# Editing a helical minibinder against TsaE

A tryptophan set in a loop is the landmark of this site on TsaE, a tRNA threonylcarbamoyladenosine biosynthesis protein from Flavobacteriaceae. A 79-residue minibinder lays two helices across it and the surrounding surface.

Target sequence: MELIYTEKELQKTANAILAEFSTNIFAFYAPMGAGKTTLIKALVKELGAVDEVSSPTFGLVNEYADTHGNPIAYHFDFYRLKDEMEALDFGLEDYFNVDAYIFMEWPEKIPSLLPDNVIAIKIEILDTTTRKISMV

Starting binder: MSEEEERLERRLGRLKRAFDLTAQVALEDKRQLKENEGGDSERDRKLKRAIRQSYAILARIYLFIAAVERRLEEVRARQ

Backbone model:
Amino acid sequence: MELIYTEKELQKTANAILAEFSTNIFAFYAPMGAGKTTLIKALVKELGAVDEVSSPTFGLVNEYADTHGNPIAYHFDFYRLKDEMEALDFGLEDYFNVDAYIFMEWPEKIPSLLPDNVIAIKIEILDTTTRKISMV
Amino acid sequence: MSEEEERLERRLGRLKRAFDLTAQVALEDKRQLKENEGGDSERDRKLKRAIRQSYAILARIYLFIAAVERRLEEVRARQ
């Protein structure tokens, strides 16, 4: 799957991503300024999240819940992760077994911890407002 | 193929994909740095940091790949 999108097509693109895949674990590979956080927020919104719950894991993960308080998505940003041992220490692998979506920024920081069923998404910058995603 | 060999092959494939994707991100960051050199110094500093992190990550993935390849040789030699 390859999609080209602009900022105004962000939510439509998020819907297409969620409709394409039956699995729930996504890793985003993107250069600086590509808008991976913005796309992840659109994905979370498309899932129907109503609350962001703060996490005690040093700001590495944000939890999103539905109207009943059930977690529906987790957003990891590994930019400041020191090493994979830190990820093991906060129980990253347990999150891969929870019945919720997992969206990861900087998956490069945990190359040996990524599960077999992860969906790798590459984001390319085409111009100031236009991006291309491809699944690898 | 044995179960251990299959598991190692899957791990090797994942590591090679991670290496390729990380390299592509680093190359795009370098392209952006070259295009905007002398423009926004804060942006340039952030790009340089991201590139340095990507290179450190590539070195680590390379070592993981080498270790898995050695283990595969050992497993295949036992068969």

All structures and binding outcomes here are computed predictions, and none comes from an assay. Edits are always to the binder and are made on the template, the best design so far, beginning with the starting sequence.

## Design 1: R14E, R43Q, Q53E

On helix 1, R14 forms a salt bridge with target D116. On helix 2, R43 has no steady partner, while Q53 touches target W106 and hydrogen-bonds to K109. The edited complex is likely far looser than the template's. No reliable pose emerges. Placing an acid beside D116 may be costly, though that edit is not isolated.

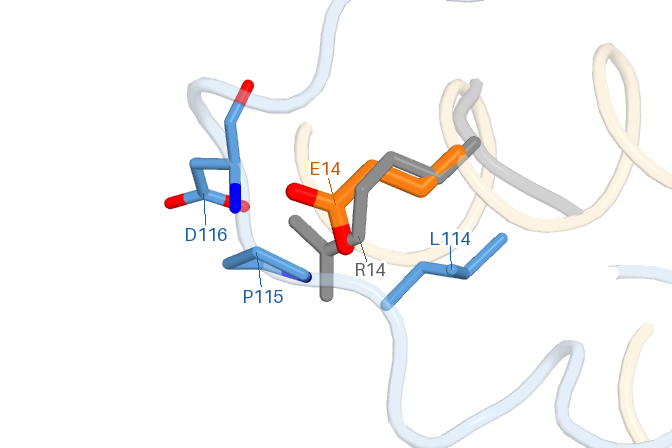
R14E laid onto the template's pose, with the old side chain gray, the new one orange, and target L114, P115 and D116 blue. Dashes in these pictures mark polar contacts in a single prediction; the text goes by what most predictions agree on, which may be fewer bonds.

## Design 2: R11Q, E28R, I57Y

On helix 1, R11 grazes target S112 and E28 rests against target P31. I57, on helix 2, sits among target W106, E108 and K109. Predicted binding is severely impaired. The binder's placement becomes uncertain; tyrosine may be too large for the isoleucine's niche, but any of the edits could contribute.

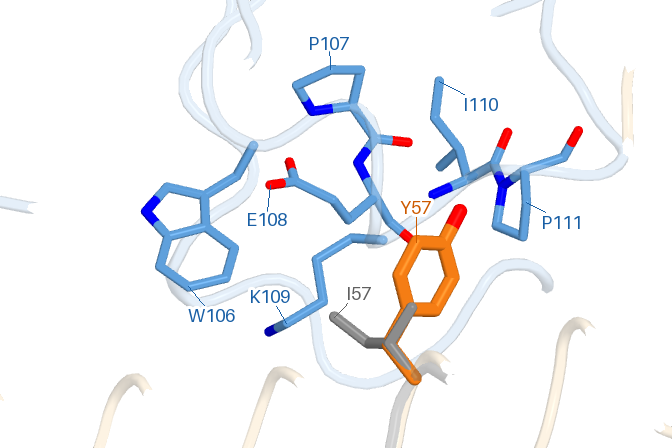
I57Y laid onto the template's pose near target W106, E108 and K109.

## Design 3: E28D, Q32E

E28 touches target P31, and Q32, a turn further along helix 1, hydrogen-bonds to the backbone of target M32. In modelled binding, the advantage goes to the template by a wide margin. There is no dependable pose to inspect. Glutamate lacks glutamine's hydrogen-bond donor, which could cost the backbone contact.

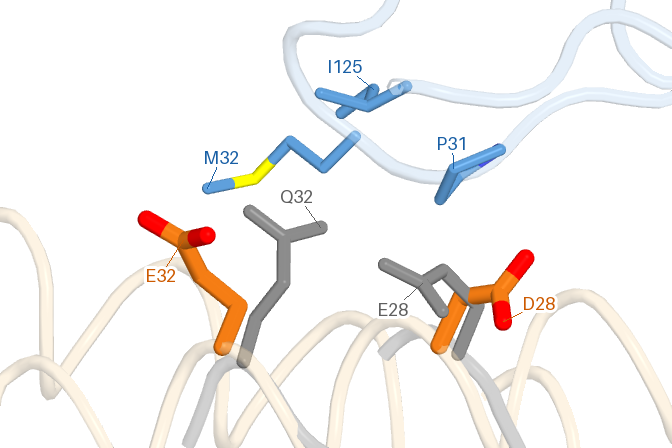
Q32E and E28D beside target P31, M32 and I125.

## Design 4: R11Y, R43Q

R11 only brushes target S112, and R43 makes no lasting contact. With these edits, the binder is expected to bind far less readily. It finds no clear pose, and such marginal contacts do not explain the loss.

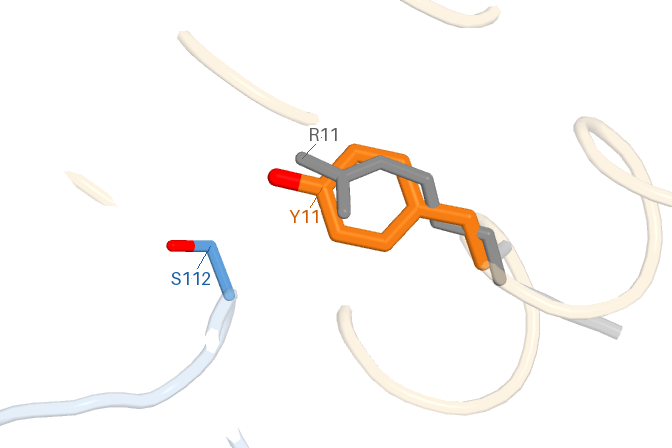
R11Y beside target S112.

## Design 5: Q53W

Q53 lies against target W106 and hydrogen-bonds to K109. For this variant, the computed strength of binding shrinks sharply. The pose is unresolved, but the edit stands alone, suggesting that a rigid indole does not fit beside the target's tryptophan.

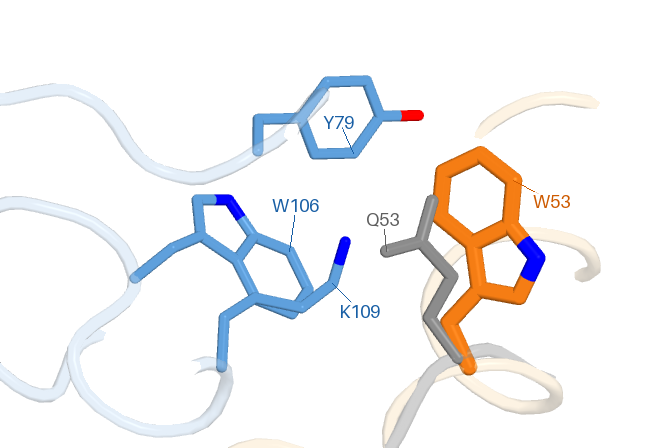
Q53W laid onto the template's pose near target Y79, W106 and K109.

## Design 6: D29I, K46R, I61W

D29, on helix 1, touches target P31 and hydrogen-bonds to the M32 backbone. On helix 2, K46 skims target M32 and I61 meets target P111. With these edits included, the binder is predicted to underperform the template badly. No trustworthy placement remains. Losing the polar group at 29 and crowding P111 are both plausible causes.

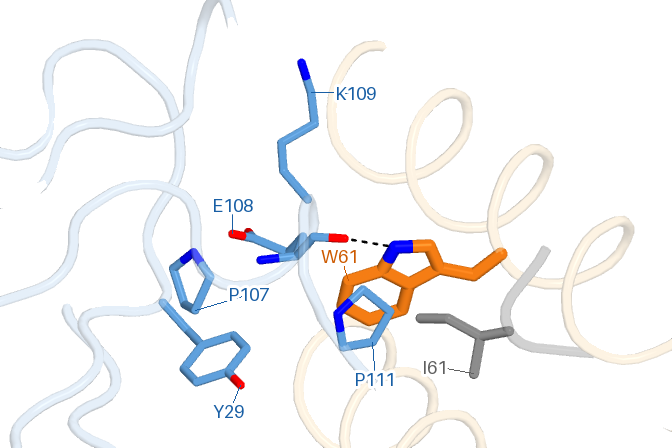
I61W near target Y29, E108 and P111.

## Design 7: L21M, I57K

L21, on helix 1, nestles among target Y29, K122 and V136, and I57 contacts target W106, E108 and K109. The resulting complex is likely much looser than the template's. Its geometry is uncertain. Burying a positive charge beside K109 may be unfavorable, though L21M could share the blame.

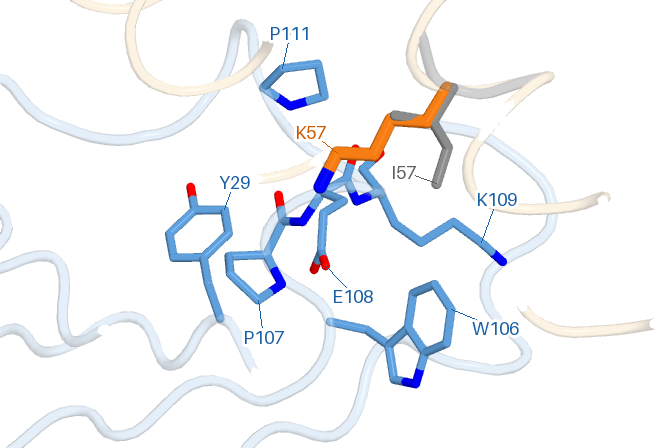
I57K laid onto the template's pose near target W106, E108 and K109.

## Design 8: V25Y

V25, on helix 1, sits against target Y29 and A30. Modelled binding is greatly impaired. The binder has no settled pose, probably because a space suited to valine cannot take an aromatic ring.

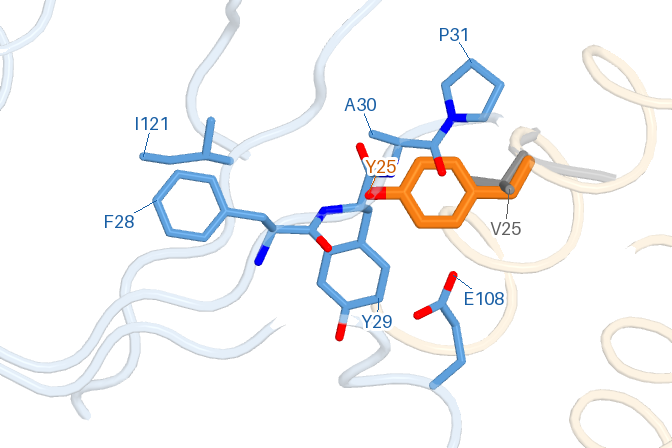
V25Y laid onto the template's pose near target Y29, A30 and P31.

## Design 9: R17Q, D29L, K46S

R17, on helix 1, leans on target V136. D29 meets target P31 and the M32 backbone, and K46 grazes that methionine. Predicted binding favors the template. Q17 only brushes target A120 and V136, L29 touches target P31 and M32, and S46 also meets M32. The backbone hydrogen bond from position 29 disappears, as does the bond from binder Q53 to target K109, and the added nonpolar contact seemingly fails to compensate.

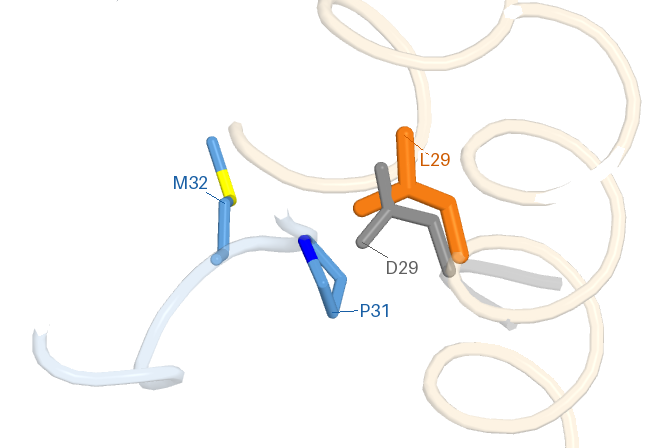
D29L beside target P31 and M32.

## Design 10: E28D

E28 rests against target P31. The edited binder is expected to bind about as before, so the starting design remains the template. D28 still reaches P31. Binder Q24 gains contact with target K122, while binder L21 loses target V136 and binder Q53 loses its bond to K109. This tolerance suggests that design 3 suffers from Q32E, alone or in combination.

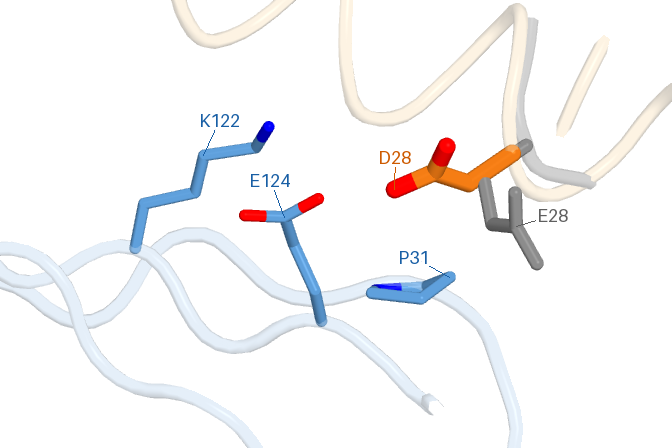
E28D near target P31, K122 and E124.

## Design 11: F64Y

F64, on helix 2, lies against target P111. The predicted strength of binding grows, and this design becomes the template. Y64 keeps the proline contact and hydrogen-bonds to target E84. The hydroxyl probably helps by reaching a carboxylate from a ring that already fits.

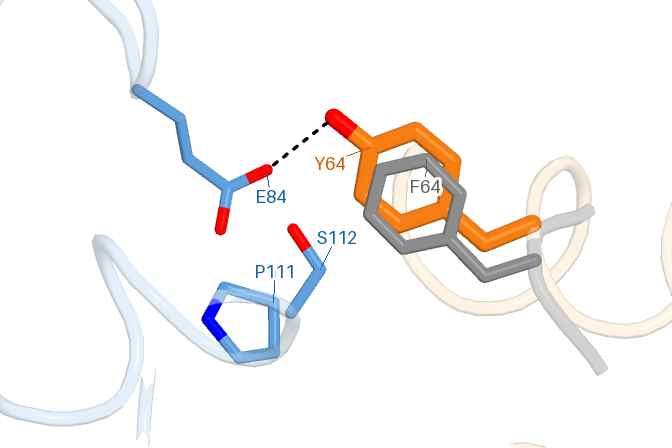
F64Y near target E84, P111 and S112.

## Design 12: R14S, R17W, V25W

R14 pairs with target D116, R17 touches target V136, and V25 meets target Y29 and A30. Carrying these edits, the binder is expected to fall far behind the template. Its pose is undetermined. Crowding at 25 would agree with design 8, although the loss of the salt bridge or the bulk at 17 may also matter.

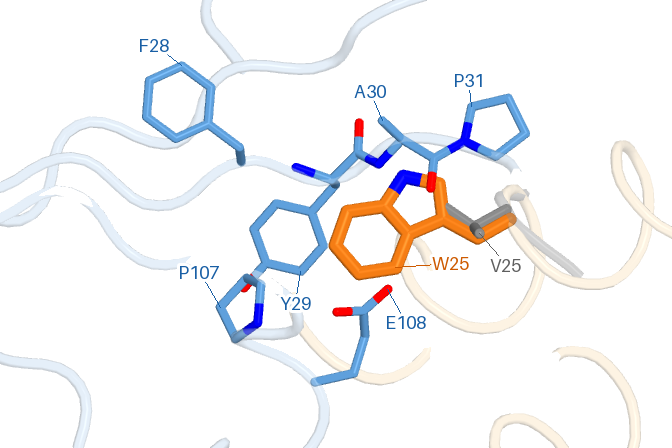
V25W laid onto the template's pose near target Y29, A30 and P31.

## Design 13: Q24F, R43Y

Q24, on helix 1, hydrogen-bonds to target K122, while R43 has no steady partner. The edited complex is likely tighter than the template's, and both edits carry forward. F24 spreads over target P31, K122, I123 and E124, and Y43 reaches target M32. Broader nonpolar contact seems to outweigh the lost hydrogen bond, though neither ring can be credited alone.

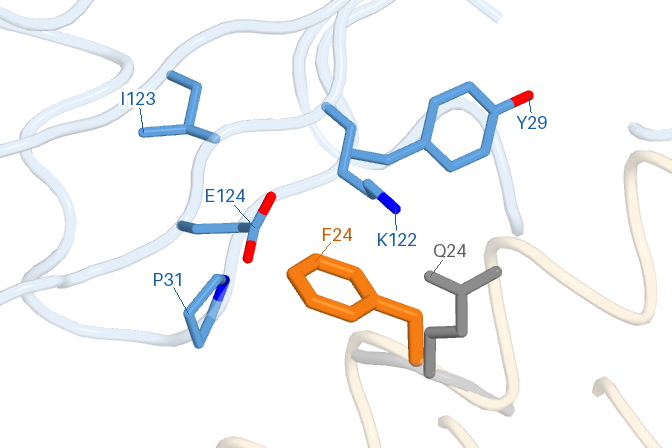
Q24F near target P31, K122, I123 and E124.

## Design 14: Q32M, Q53M, L63E

Q32 hydrogen-bonds to the backbone of target M32. Q53 now touches target Y79 and W106 and bonds to K109, while L63, on helix 2, has no steady target contact. Computed binding is improved, and all these edits enter the template.

Binder M32 settles against target I125, M53 keeps the contacts with Y79 and W106, and E63 stays unengaged. Binder A18 gains target P111, F24 trades target P31 for Y29, and E28 comes near the like charge of target E124. Flexible, nonpolar methionines may suit these surfaces well enough to offset the lost hydrogen bonds, but their separate effects are unknown.

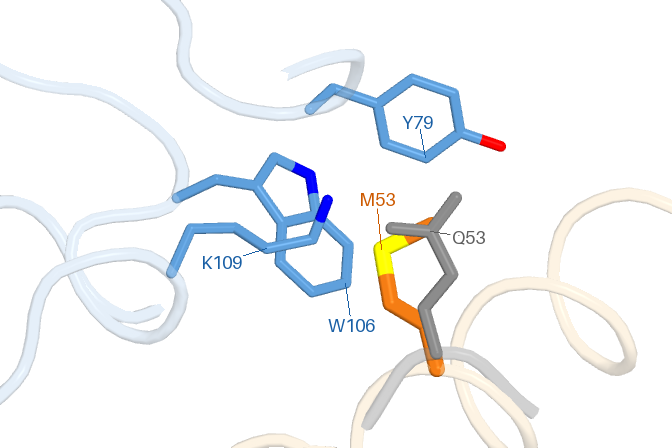
Q53M near target Y79, W106 and K109.

## Design 15: T22E, Y43F

T22, on helix 1, touches target E108. Y43 lies against target M32 and, in this template, hydrogen-bonds to its backbone. In predicted binding, the template holds a large advantage. E22 puts a negative charge next to E108, and F43 keeps the methionine contact without the hydrogen bond; either could explain the drop. Binder R10 gains a salt bridge to target D116, and the shifts at A18, F24 and E28 from design 14 reverse.

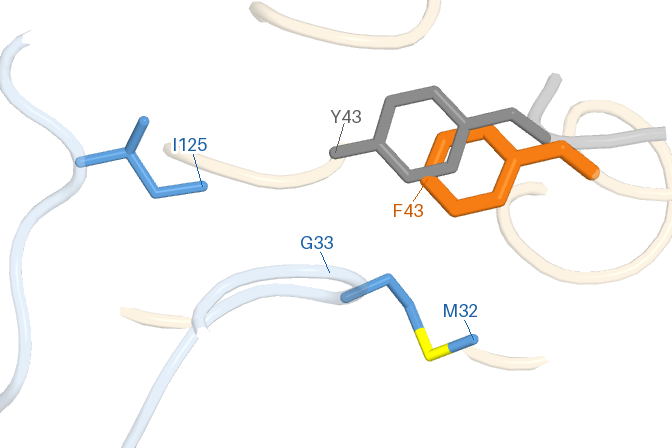
Y43F near target M32, G33 and I125.

## Design 16: T22N

T22 sits against target E108. With this edit, the binder is predicted to bind less readily, and the template stands. N22 still touches E108, so the contacts do not explain the decline. Threonine's compact, branched shape may simply fit better.

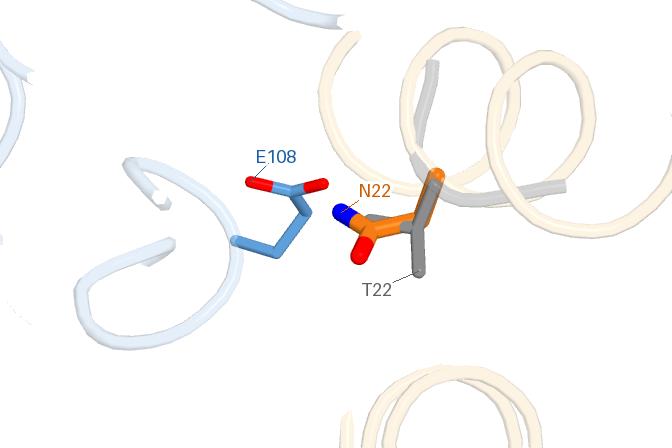
T22N beside target E108.

## The resulting binder

Design 14 is the best overall, carrying Q24F, Q32M, R43Y, Q53M, L63E and F64Y. Its interface is confidently modelled, and it is predicted to bind far better than the start.

Final binder: MSEEEERLERRLGRLKRAFDLTAFVALEDKRMLKENEGGDSEYDRKLKRAIRMSYAILARIYEYIAAVERRLEEVRARQ

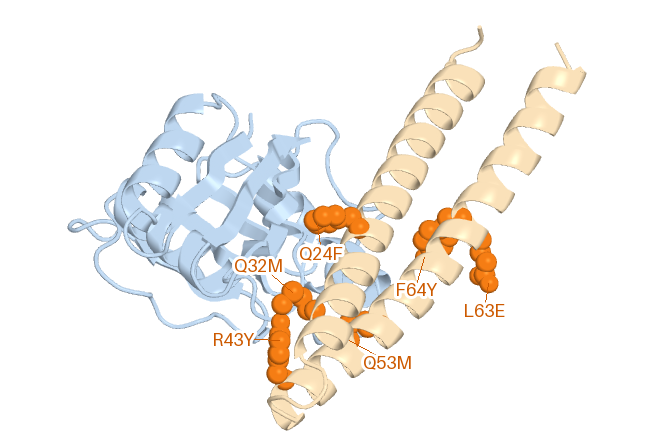
The final complex, with the target pale blue, the binder pale orange and side chains that differ from the start as orange spheres.

## What this target wants

On binder helix 1, the predictions favor compact residues at the center: valine at 25 against target Y29 and A30, and threonine at 22 against target E108. Larger nonpolar side chains cover the target's strands, with binder L21 and F24 near Y29 and K122, and binder M32 on I125. The best design also keeps R14 paired with target D116 and D29 bonded to the backbone of target M32.

On helix 2, they favor tyrosine at 43 against target M32, nonaromatic hydrophobic residues at 53 and 57 around target W106, and isoleucine at 61 on target P111. Most of these preferences rest on combined edits; only the gain from tyrosine at 64, which reaches target E84, is isolated.

The predictions argue against large rings at 25, tryptophan at 53 and asparagine at 22. More tentatively, they disfavor glutamate at 14, 22, 32 or 53, nonpolar replacements at 29, and tyrosine or lysine at 57.